User: The target is prefoldin subunit 1 from Endopterygota.

Target sequence: MDMELKKAFTEMQVNKIESTKKIRLLDMKTDSLKVSKQRVELTNKEVSQLNADTKVYASVGRMFVLSDVPSLTDEMKTKQSNFEELIGQCEKNKEFLLKNLREQEESLRELVQQKRTESSTAKENGTDAKKE

Starting nanobody, numbered sequentially: QVQLVESGGGLVQPGGSLRLSCAASGFLLIDAVMGWYRQAPGKQRELVARFRAGGETKYADSVKGRFTISGDNAKNTVYLQMNSLKPEDTAVYYCNALIIDGDNFGDIASYWGQGTQVTVSS

Here is the predicted structure of the unmutated complex.
């Protein structure tokens, strides 16, 4: 195997293994964040149906603190936005990794074809020294 | 441990410019959603700009066209370039990071810097 090809193949395989691990982790994070976002959306729907003067308690660490429906609704919308932002970040990071893998595979495919073309051209132009 | 250190605040005349920096440690910018918030005396803290690595930026209406948020992954630092400053921009500016909790991927941890004062007056 051509040493240039061997090096390129080895680098691609290492990058593929590491990128696949990162993508798997990003998928796990994304799935977990989506579940949490759904929970907050359902809670906000239930809270928004309450009378505005209804007394509610918000969990703060290990204690409950008296709050009001408008403040709790605002907090839930902020949480939804934060989940959306981090889900989007994970999806963009995954997209970037997949694009890089695709480009690296295409570059290796092109190198293989270049080496085949160079071998064919040398054969057409006369004697390959190794054959003689 | 997560740390956010703001710098670059100060006193500037109306129409002037400042560049705020937020140096982050304990996490990578690409794993976080970064933002700048500000709080004027007697007012609630408000979002100024939000930075999403590889995504869209978001700005408060009052600063669109004048402020630019950016990031430098190599320095792990987020910037806020503030141009055409007005007295109404006078506030303490805070850096914020939203990070997925390392122990529970369904949770988000929010971290804040100590703030840097920006004062716009003649």
């Amino acid at each position: 195997m051509d040493m240039e090809l061997k090096k390129a193949f080895t680098e691609m395989q290492v990058n593929k293994i590491e990128s696949t691990k990162k993508i798997r982790l990003l998928d796990m994070k994304t799935d977990s964040l989506k579940v949490s976002k759904q929970r907050v959306e359902l809670t906000n729907k239930e809270v928004s149906q309450l009378n505005a003067d209804t007394k509610v308690y918000a969990s703060v660490g290990r204690m409950f603190v008296l709050s009001d429906v408008p403040s709790l609704t605002d907090e839930m919308k902020t949480k939804q936005s934060n989940f959306e932002e981090l889900i989007g970040q994970c999806e963009k990071n995954k997209e970037f990794l997949l694009k890089n893998l695709r480009e690296q595979e295409e570059s290796l495919r092109e190198l293989v074809q270049q080496k085949r073309t160079e071998s064919s051209t040398a054969k057409e132009n006369g004697t390959d020294a190794k054959k003689e | 441990q997560v740390q956010l250190v703001e710098s670059g605040g100060g006193l500037v005349q109306p129409g002037g410019s400042l560049r705020l920096s937020c140096a982050a440690s304990g996490f990578l910018l690409i794993d976080a959603v970064m933002g700048w918030y500000r709080q004027a005396p007697g007012k609630q803290r408000e979002l100024v700009a939000r930075f999403r690595a590889g995504g869209e930026t978001k700005y408060a209406d009052s600063v669109k066209g004048r402020f630019t948020i950016s990031g430098d992954n190599a320095k792990n630092t987020v910037y806020l370039q503030m141009n055409s400053l007005k007295p109404e921009d006078t506030a303490v500016y805070y850096c914020n990071a939203l990070i997925i909790d390392g122990d529970n991927f369904g949770d988000i941890a929010s971290y804040w810097g100590q703030g840097t004062q920006v004062t716009v007056s003649s």

The structures and the effect of each mutation are inferred from computer predictions, not measured.

The first candidate is G54Y, in the binder's CDR2, where the glycine makes no lasting contact with the target. What happens?

Reply: Predicted binding is essentially unchanged, so the starting design remains the running best. Y54 lies against the target's N93 and F96, but binder A53 loses its backbone hydrogen bond to target Q89, and binder I100 leaves target L86. The gains and losses may cancel.

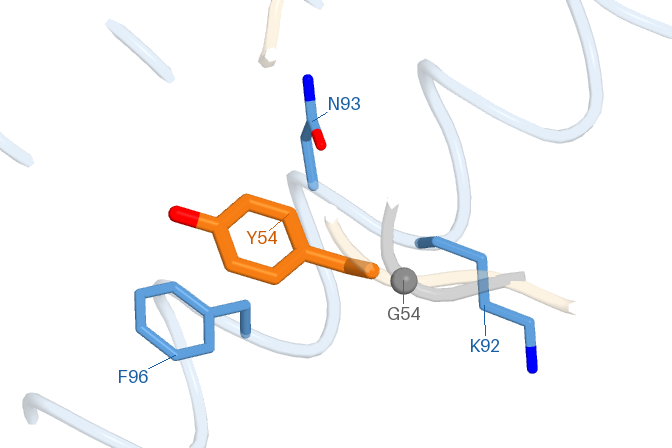
G54Y beside target K92, N93 and F96, with the old side chain gray, the new one orange and target residues blue. In every panel, a dashed line is a polar contact in that particular model; some don't hold up in repeat predictions, and the text doesn't count them.

User: What about I100V in CDR3? The isoleucine rests against the target's K29, L33 and L86.

Reply: The modelled interaction gets stronger, and this becomes the running best. V100 keeps K29 and L86 but gives up L33. Valine is similarly branched and hydrophobic but one carbon smaller, so it may let the loop fit more comfortably against the target's helices.

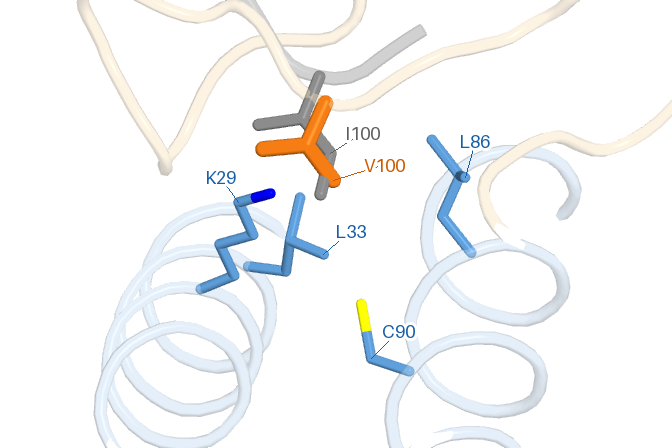
I100V with target K29, L33, L86 and C90.

User: Next come I30G, R52F and G106D. In CDR1, I30 touches target N93 and hydrogen-bonds through its backbone to Q89 and N93. R52 forms a salt bridge with target E85, and G106's backbone hydrogen-bonds to target S36.

Reply: Together they are predicted to weaken binding greatly, and the running best stands. No reliable binding arrangement emerges. Phenylalanine cannot replace arginine's charge, and exchanging glycines alters loop flexibility, but no single mutation can be blamed.

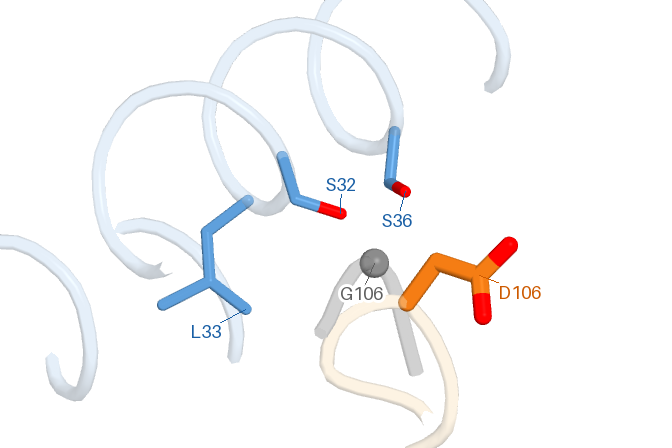
G106D with target S32, L33 and S36.

User: How about D31E, R52Q and L98A? D31 grazes the target's L86 and N93, R52 pairs with its E85, and L98, in CDR3, sits against its N82 and L86.

Reply: The modelled interaction gets much weaker, with no dependable placement of the binder, so none is kept. Glutamine removes the charge facing E85 and alanine removes hydrophobic bulk; either could matter, as could the longer acid at 31.

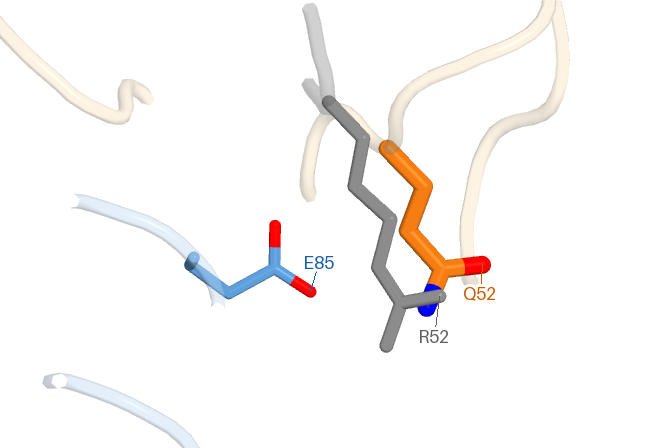
R52Q overlaid on the earlier design's pose, with target E85.

User: And D107S alone? This CDR3 aspartate only brushes target L33.

Reply: Predicted binding holds about level, leaving the running best as it is. S107 has no persistent target contact, which suggests the aspartate contributes little to the interface.

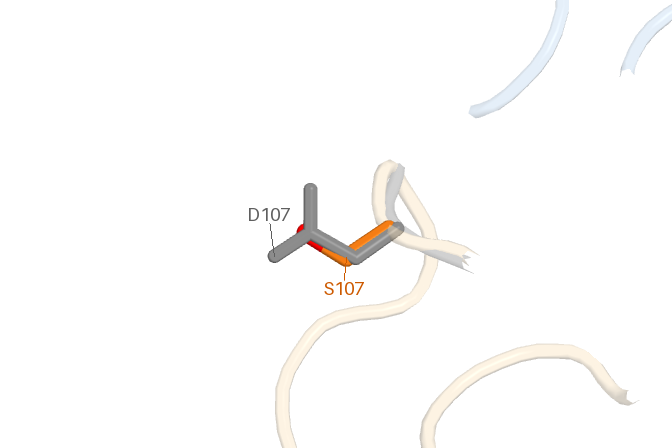
D107S, with no target residue close enough to draw.

User: Consider L29I, I30L and G54L. Neither L29 nor G54 steadily contacts the target, while I30 has its backbone bonds to target Q89 and N93 and rests on N93.

Reply: This set is predicted to weaken binding and is dropped. I29 stays off the interface, and L30 keeps the backbone bonds but no longer nestles against N93. L54 reaches the target's K92, N93 and F96. Losing isoleucine's fit at 30 might contribute, and covering the F96 patch again brings no net gain.

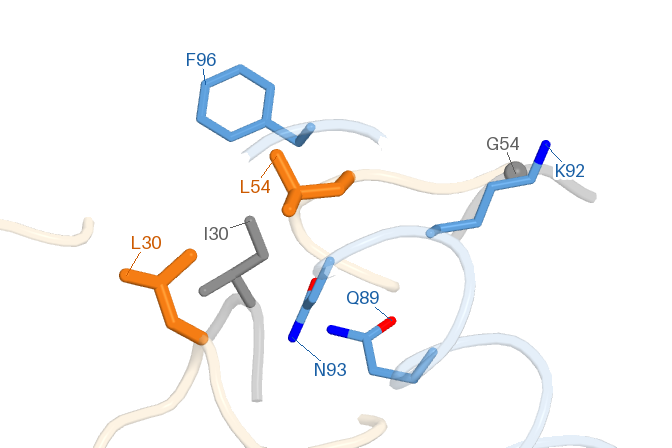
I30L and G54L with target Q89, K92, N93 and F96.

User: What do I30V, E56S and I99D do? I30 meets target Q89 and N93, E56 in CDR2 has no regular contact, and I99 in CDR3 skims target L86.

Reply: Binding is predicted to weaken sharply, so the running best stays. The binder's position becomes uncertain. Putting a charge near the hydrophobic L86 could be costly, though the other mutations may share responsibility.

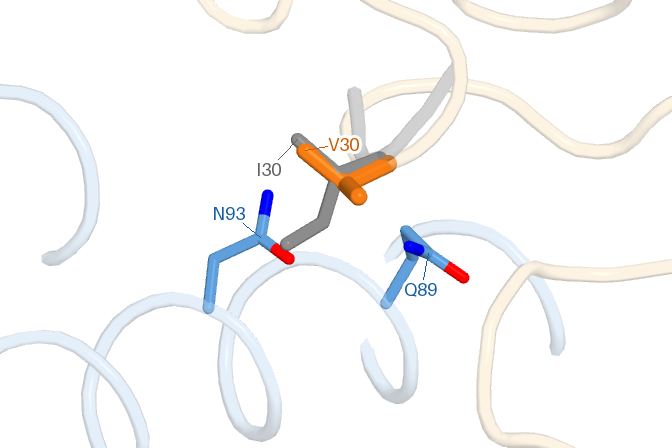
I30V overlaid on the earlier design's pose, with target Q89 and N93.

User: Take R50K, I99N and F105R. R50 in CDR2 lies against target E85, I99 skims target L86, and F105 in CDR3 covers target L25, M28 and K29.

Reply: The modelled interaction is far weaker, without a trustworthy complex, and these are discarded. Arginine at 105 would bring positive charge to a largely hydrophobic patch beside a lysine. That is a plausible problem, but it is not tested separately.

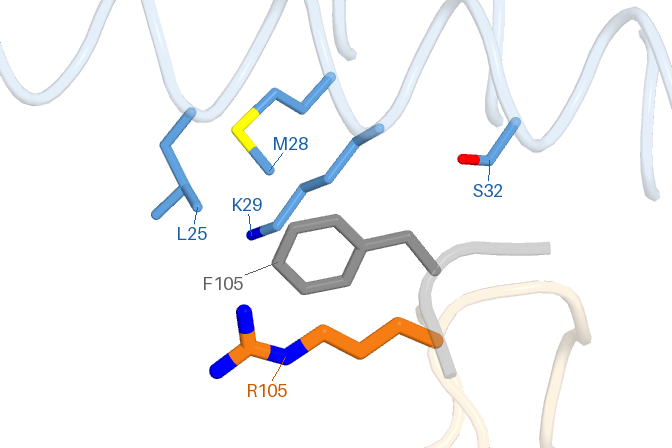
F105R overlaid on the earlier design's pose, with target L25, M28, K29 and S32.

User: What about just D31N? The aspartate makes only slight contact with the target's L86 and N93.

Reply: It is predicted to weaken binding greatly and is not kept. N31 still grazes N93, but the binder shifts and its R52 loses the salt bridge to target E85. The aspartate may help organize the binder's loops, since its own light contacts do not explain so large an effect.

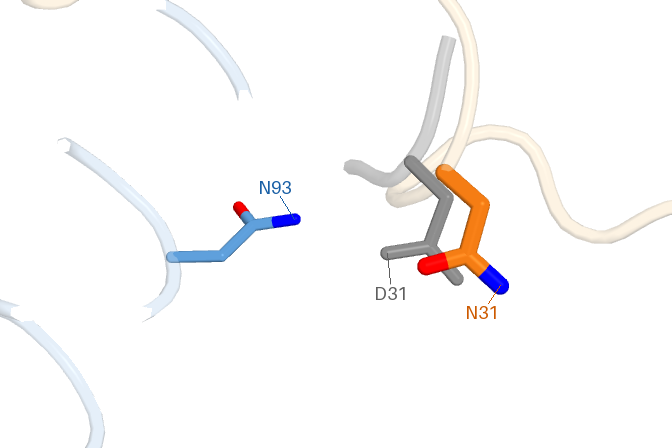
D31N with target N93.

User: Suppose D31N comes with V100Q and F105T. Besides D31's light contacts, V100 sits against target K29 and L86, and F105 against target L25, M28 and K29.

Reply: Again the modelled interaction gets much weaker, and the running best holds. No credible arrangement is found. Two hydrophobic contact residues become polar, but D31N alone is already damaging, so their cost is unknown.

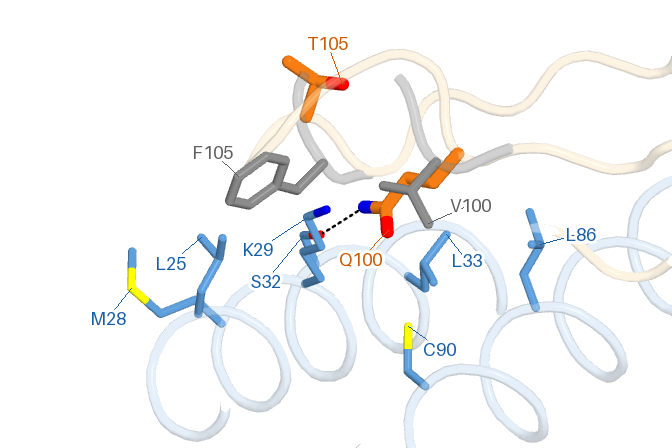
V100Q and F105T with target L25, M28, K29, L33 and L86.

User: How do A53V, I108F and A109L fare? A53 just reaches target Q89. In CDR3, I108 lies against target N82, F83 and L86, and A109 has no stable contact.

Reply: They are predicted to strengthen binding, and all join I100V in the new running best. F108 meets the same residues as the isoleucine, V53 brushes target K92, and L109 stays off the interface. Elsewhere, binder R50 gains a hydrogen bond to target S81, R52 settles against target G88, and K58 forms a salt bridge with target E85. An aromatic ring may suit the F83 and L86 surface, helping CDR2 seat itself, but the credit belongs to the set.

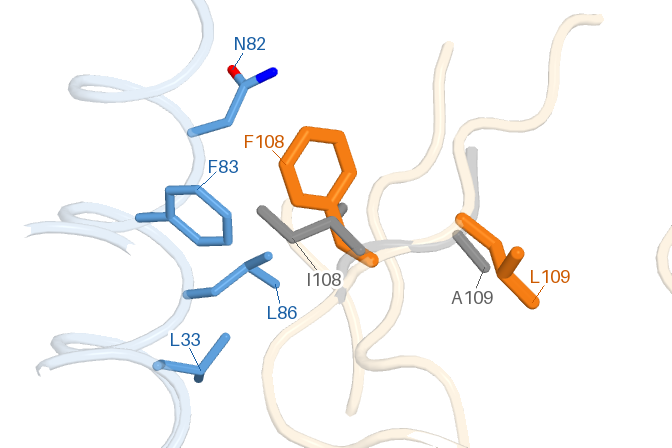
I108F and A109L with target L33, N82, F83 and L86.

User: From there, what about G54Y, F105P and D107S? G54 now grazes target K92, F105 covers target L25, M28 and K29, and D107 brushes target L33 and F83.

Reply: The modelled interaction is about as strong as before, so the running best is unchanged. Y54 lies against target K92, N93 and F96, P105 retains only K29, and S107 keeps the aspartate's light contacts. Binder D31 gains a backbone hydrogen bond to target Q89, V33 also meets Q89, and F108 reaches target K79. These additions may offset the lost ring at 105, which is dispensable in this combination.

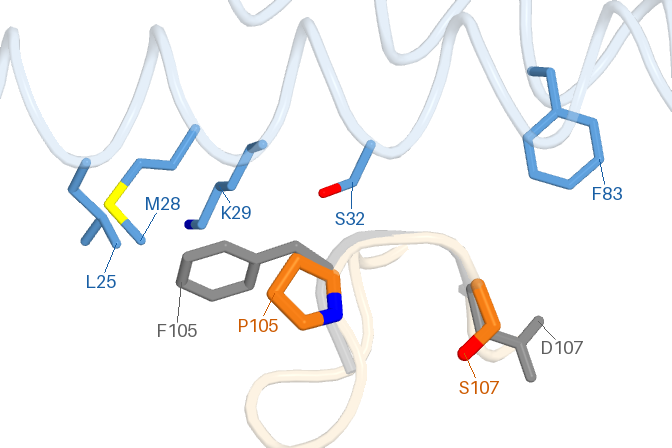
F105P and D107S with target L25, M28, K29, S32 and F83.

User: Next are I99P, V100I and F105I. I99 skims target L86, V100 contacts target K29 and L86, and F105 spans target L25, M28 and K29.

Reply: Predicted binding weakens severely, with no convincing placement, and none is retained. Proline at 99 could distort the strand leading into CDR3. V100I also undoes an earlier gain, although the starting design accommodates that isoleucine.

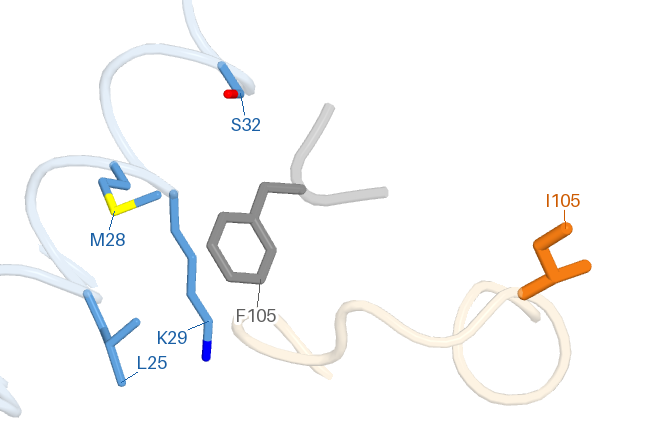
F105I overlaid on the earlier design's pose, with target L25, M28, K29 and S32.

User: And R50S, R52D and F108T? R50 hydrogen-bonds to target S81 and N82 and lies along E85. R52 pairs with E85 and rests on target G88 and Q89, while F108 meets target N82, F83 and L86.

Reply: The modelled interaction becomes far weaker, so the running best stays. The complex is too uncertain to assign contacts. Removing both arginines and facing E85 with another acid probably turns attraction into repulsion, while threonine offers much less hydrophobic surface than phenylalanine.

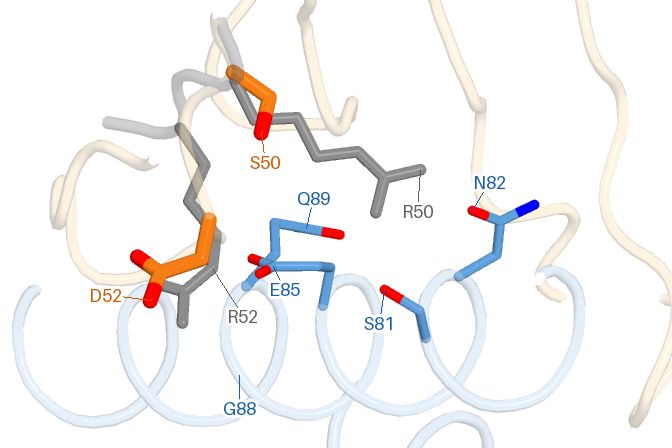
R52D and R50S overlaid on the earlier design's pose, with target S81, N82, E85, G88 and Q89.

User: What happens with G54P, F105L and G106Y? G54 grazes target K92, F105 covers target L25, M28 and K29, and G106's backbone bonds to target S36.

Reply: These are predicted to weaken binding and are left behind. P54 still grazes K92, and L105 keeps M28 and K29 but loses L25. Y106 preserves the S36 bond and adds contact with target S32 and V35, while binder F108 reaches target K79. Replacing two flexible glycines may strain the loops more than the added contacts repay.

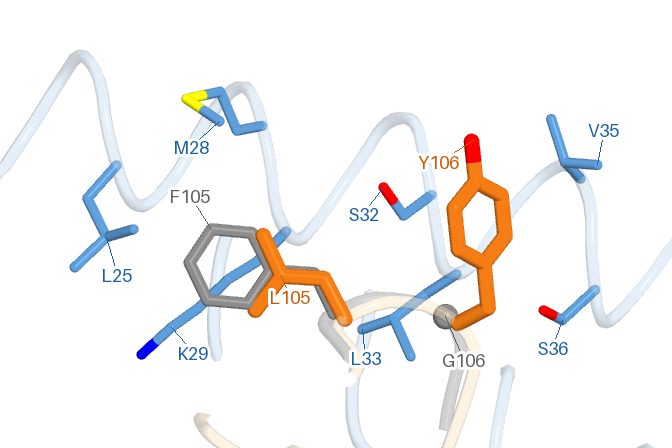
F105L and G106Y with target L25, M28, K29, S32, V35 and S36.

User: How about A32Y, K58N and F105Y? A32 in CDR1 lightly touches target Q89, K58 forms a salt bridge with target E85, and F105 lies on target L25, M28 and K29.

Reply: A large weakening of binding is predicted, and the running best stands. No well-defined complex appears. Asparagine cannot keep the salt bridge, and a tyrosine at 32 may crowd the loop, but their effects cannot be separated from F105Y's.

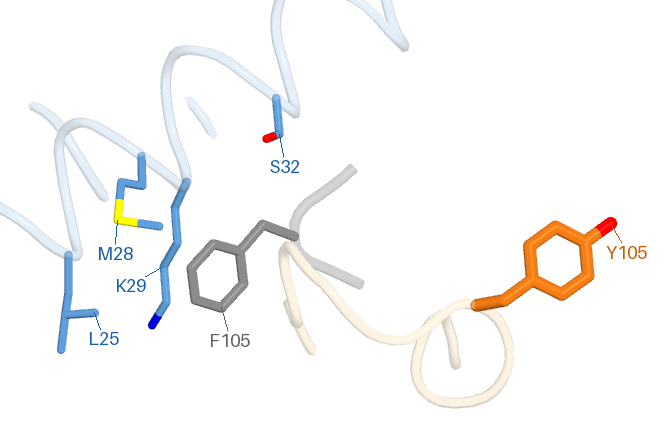
F105Y overlaid on the earlier design's pose, with target L25, M28, K29 and S32.

User: What if A32Y and F105Y come with G106H instead? A32 and F105 start from the same contacts, and G106 has its backbone bond to target S36.

Reply: The modelled interaction again gets much weaker, with the binder's placement unresolved, so these are dropped. K58 is intact here, which casts suspicion on the shared tyrosines, although histidine at 106 could do its own harm.

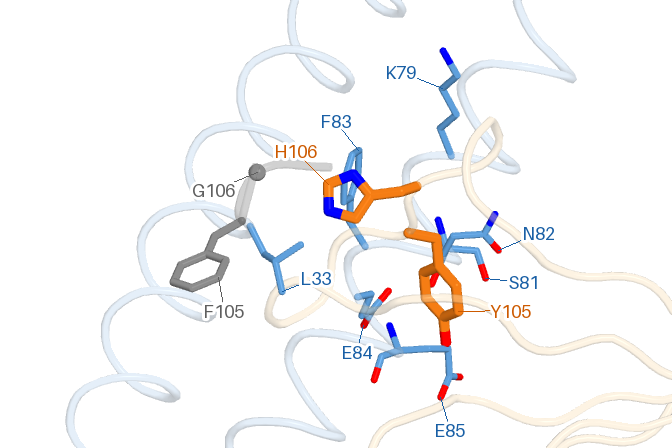
F105Y and G106H overlaid on the earlier design's pose, with target residues including L33, K79, N82 and F83.

User: What about R52Y, V53A and F108H? R52 pairs with target E85 and rests on G88 and Q89, V53 brushes target K92, and F108 meets target N82, F83 and L86.

Reply: They are predicted to weaken binding greatly and are not kept. No reliable arrangement emerges. Tyrosine cannot form the salt bridge, and the more polar histidine may suit F83 and L86 poorly; V53A also reverses part of an improving set.

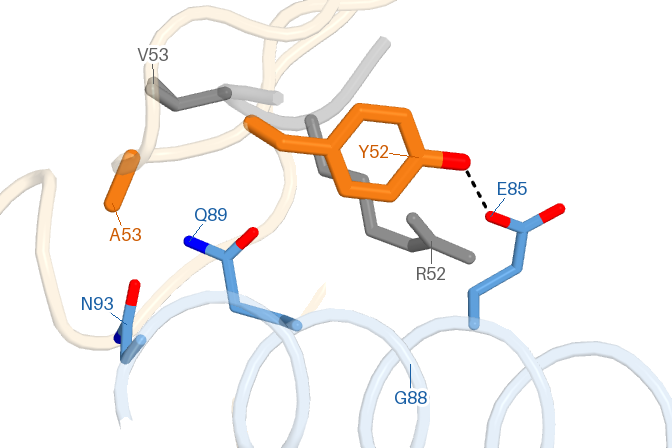
R52Y and V53A with target E85, G88, Q89 and N93.

User: Which design comes out best, and what does this target want from a binder?

Reply: The best carries A53V, I100V, I108F and A109L. Its predicted binding is much stronger than the starting design's, and its modelled interface is moderately confident.

Final sequence: QVQLVESGGGLVQPGGSLRLSCAASGFLLIDAVMGWYRQAPGKQRELVARFRVGGETKYADSVKGRFTISGDNAKNTVYLQMNSLKPEDTAVYYCNALIVDGDNFGDFLSYWGQGTQVTVSS

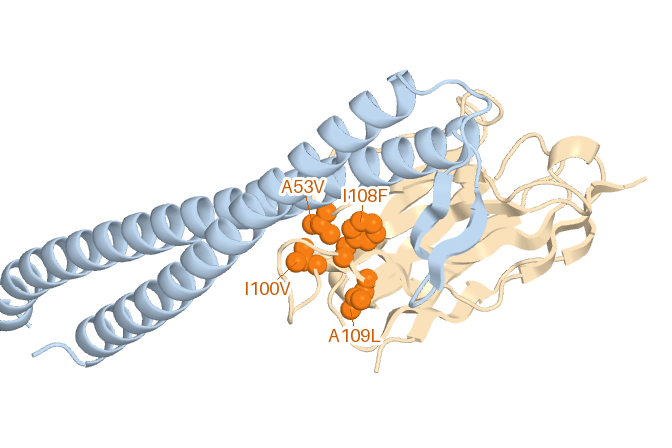
The final complex, with the target pale blue, the binder pale orange and side chains that differ from the start as orange spheres.

The predictions favor positive side chains around the target's E85: binder R52 and K58 form salt bridges with it, and R50 lies alongside, hydrogen-bonding to target S81 and N82. They also favor hydrophobic cover for the neighboring helical surface, with binder V33, V100 and F108 on target L86, and L98 on target N82. Valine is preferred to isoleucine at 100, while F108, V53 and L109 are supported only as a group.

At the edges, the models favor keeping binder I30 and G106, whose backbones bond to target Q89 and N93 and to target S36, respectively. Binder F105 covers target L25, M28 and K29, though proline is tolerated there in one combination. Bulk at binder 54 and serine at 107 bring no predicted gain.

The clearest mutation to avoid is D31N, which is predicted to weaken binding greatly by itself. The predictions also disfavor combinations that remove positive charge near target E85, make the hydrophobic CDR3 contacts polar, replace binder I99 or G106, or put tyrosines at 32 and 105, though the individual costs remain unresolved.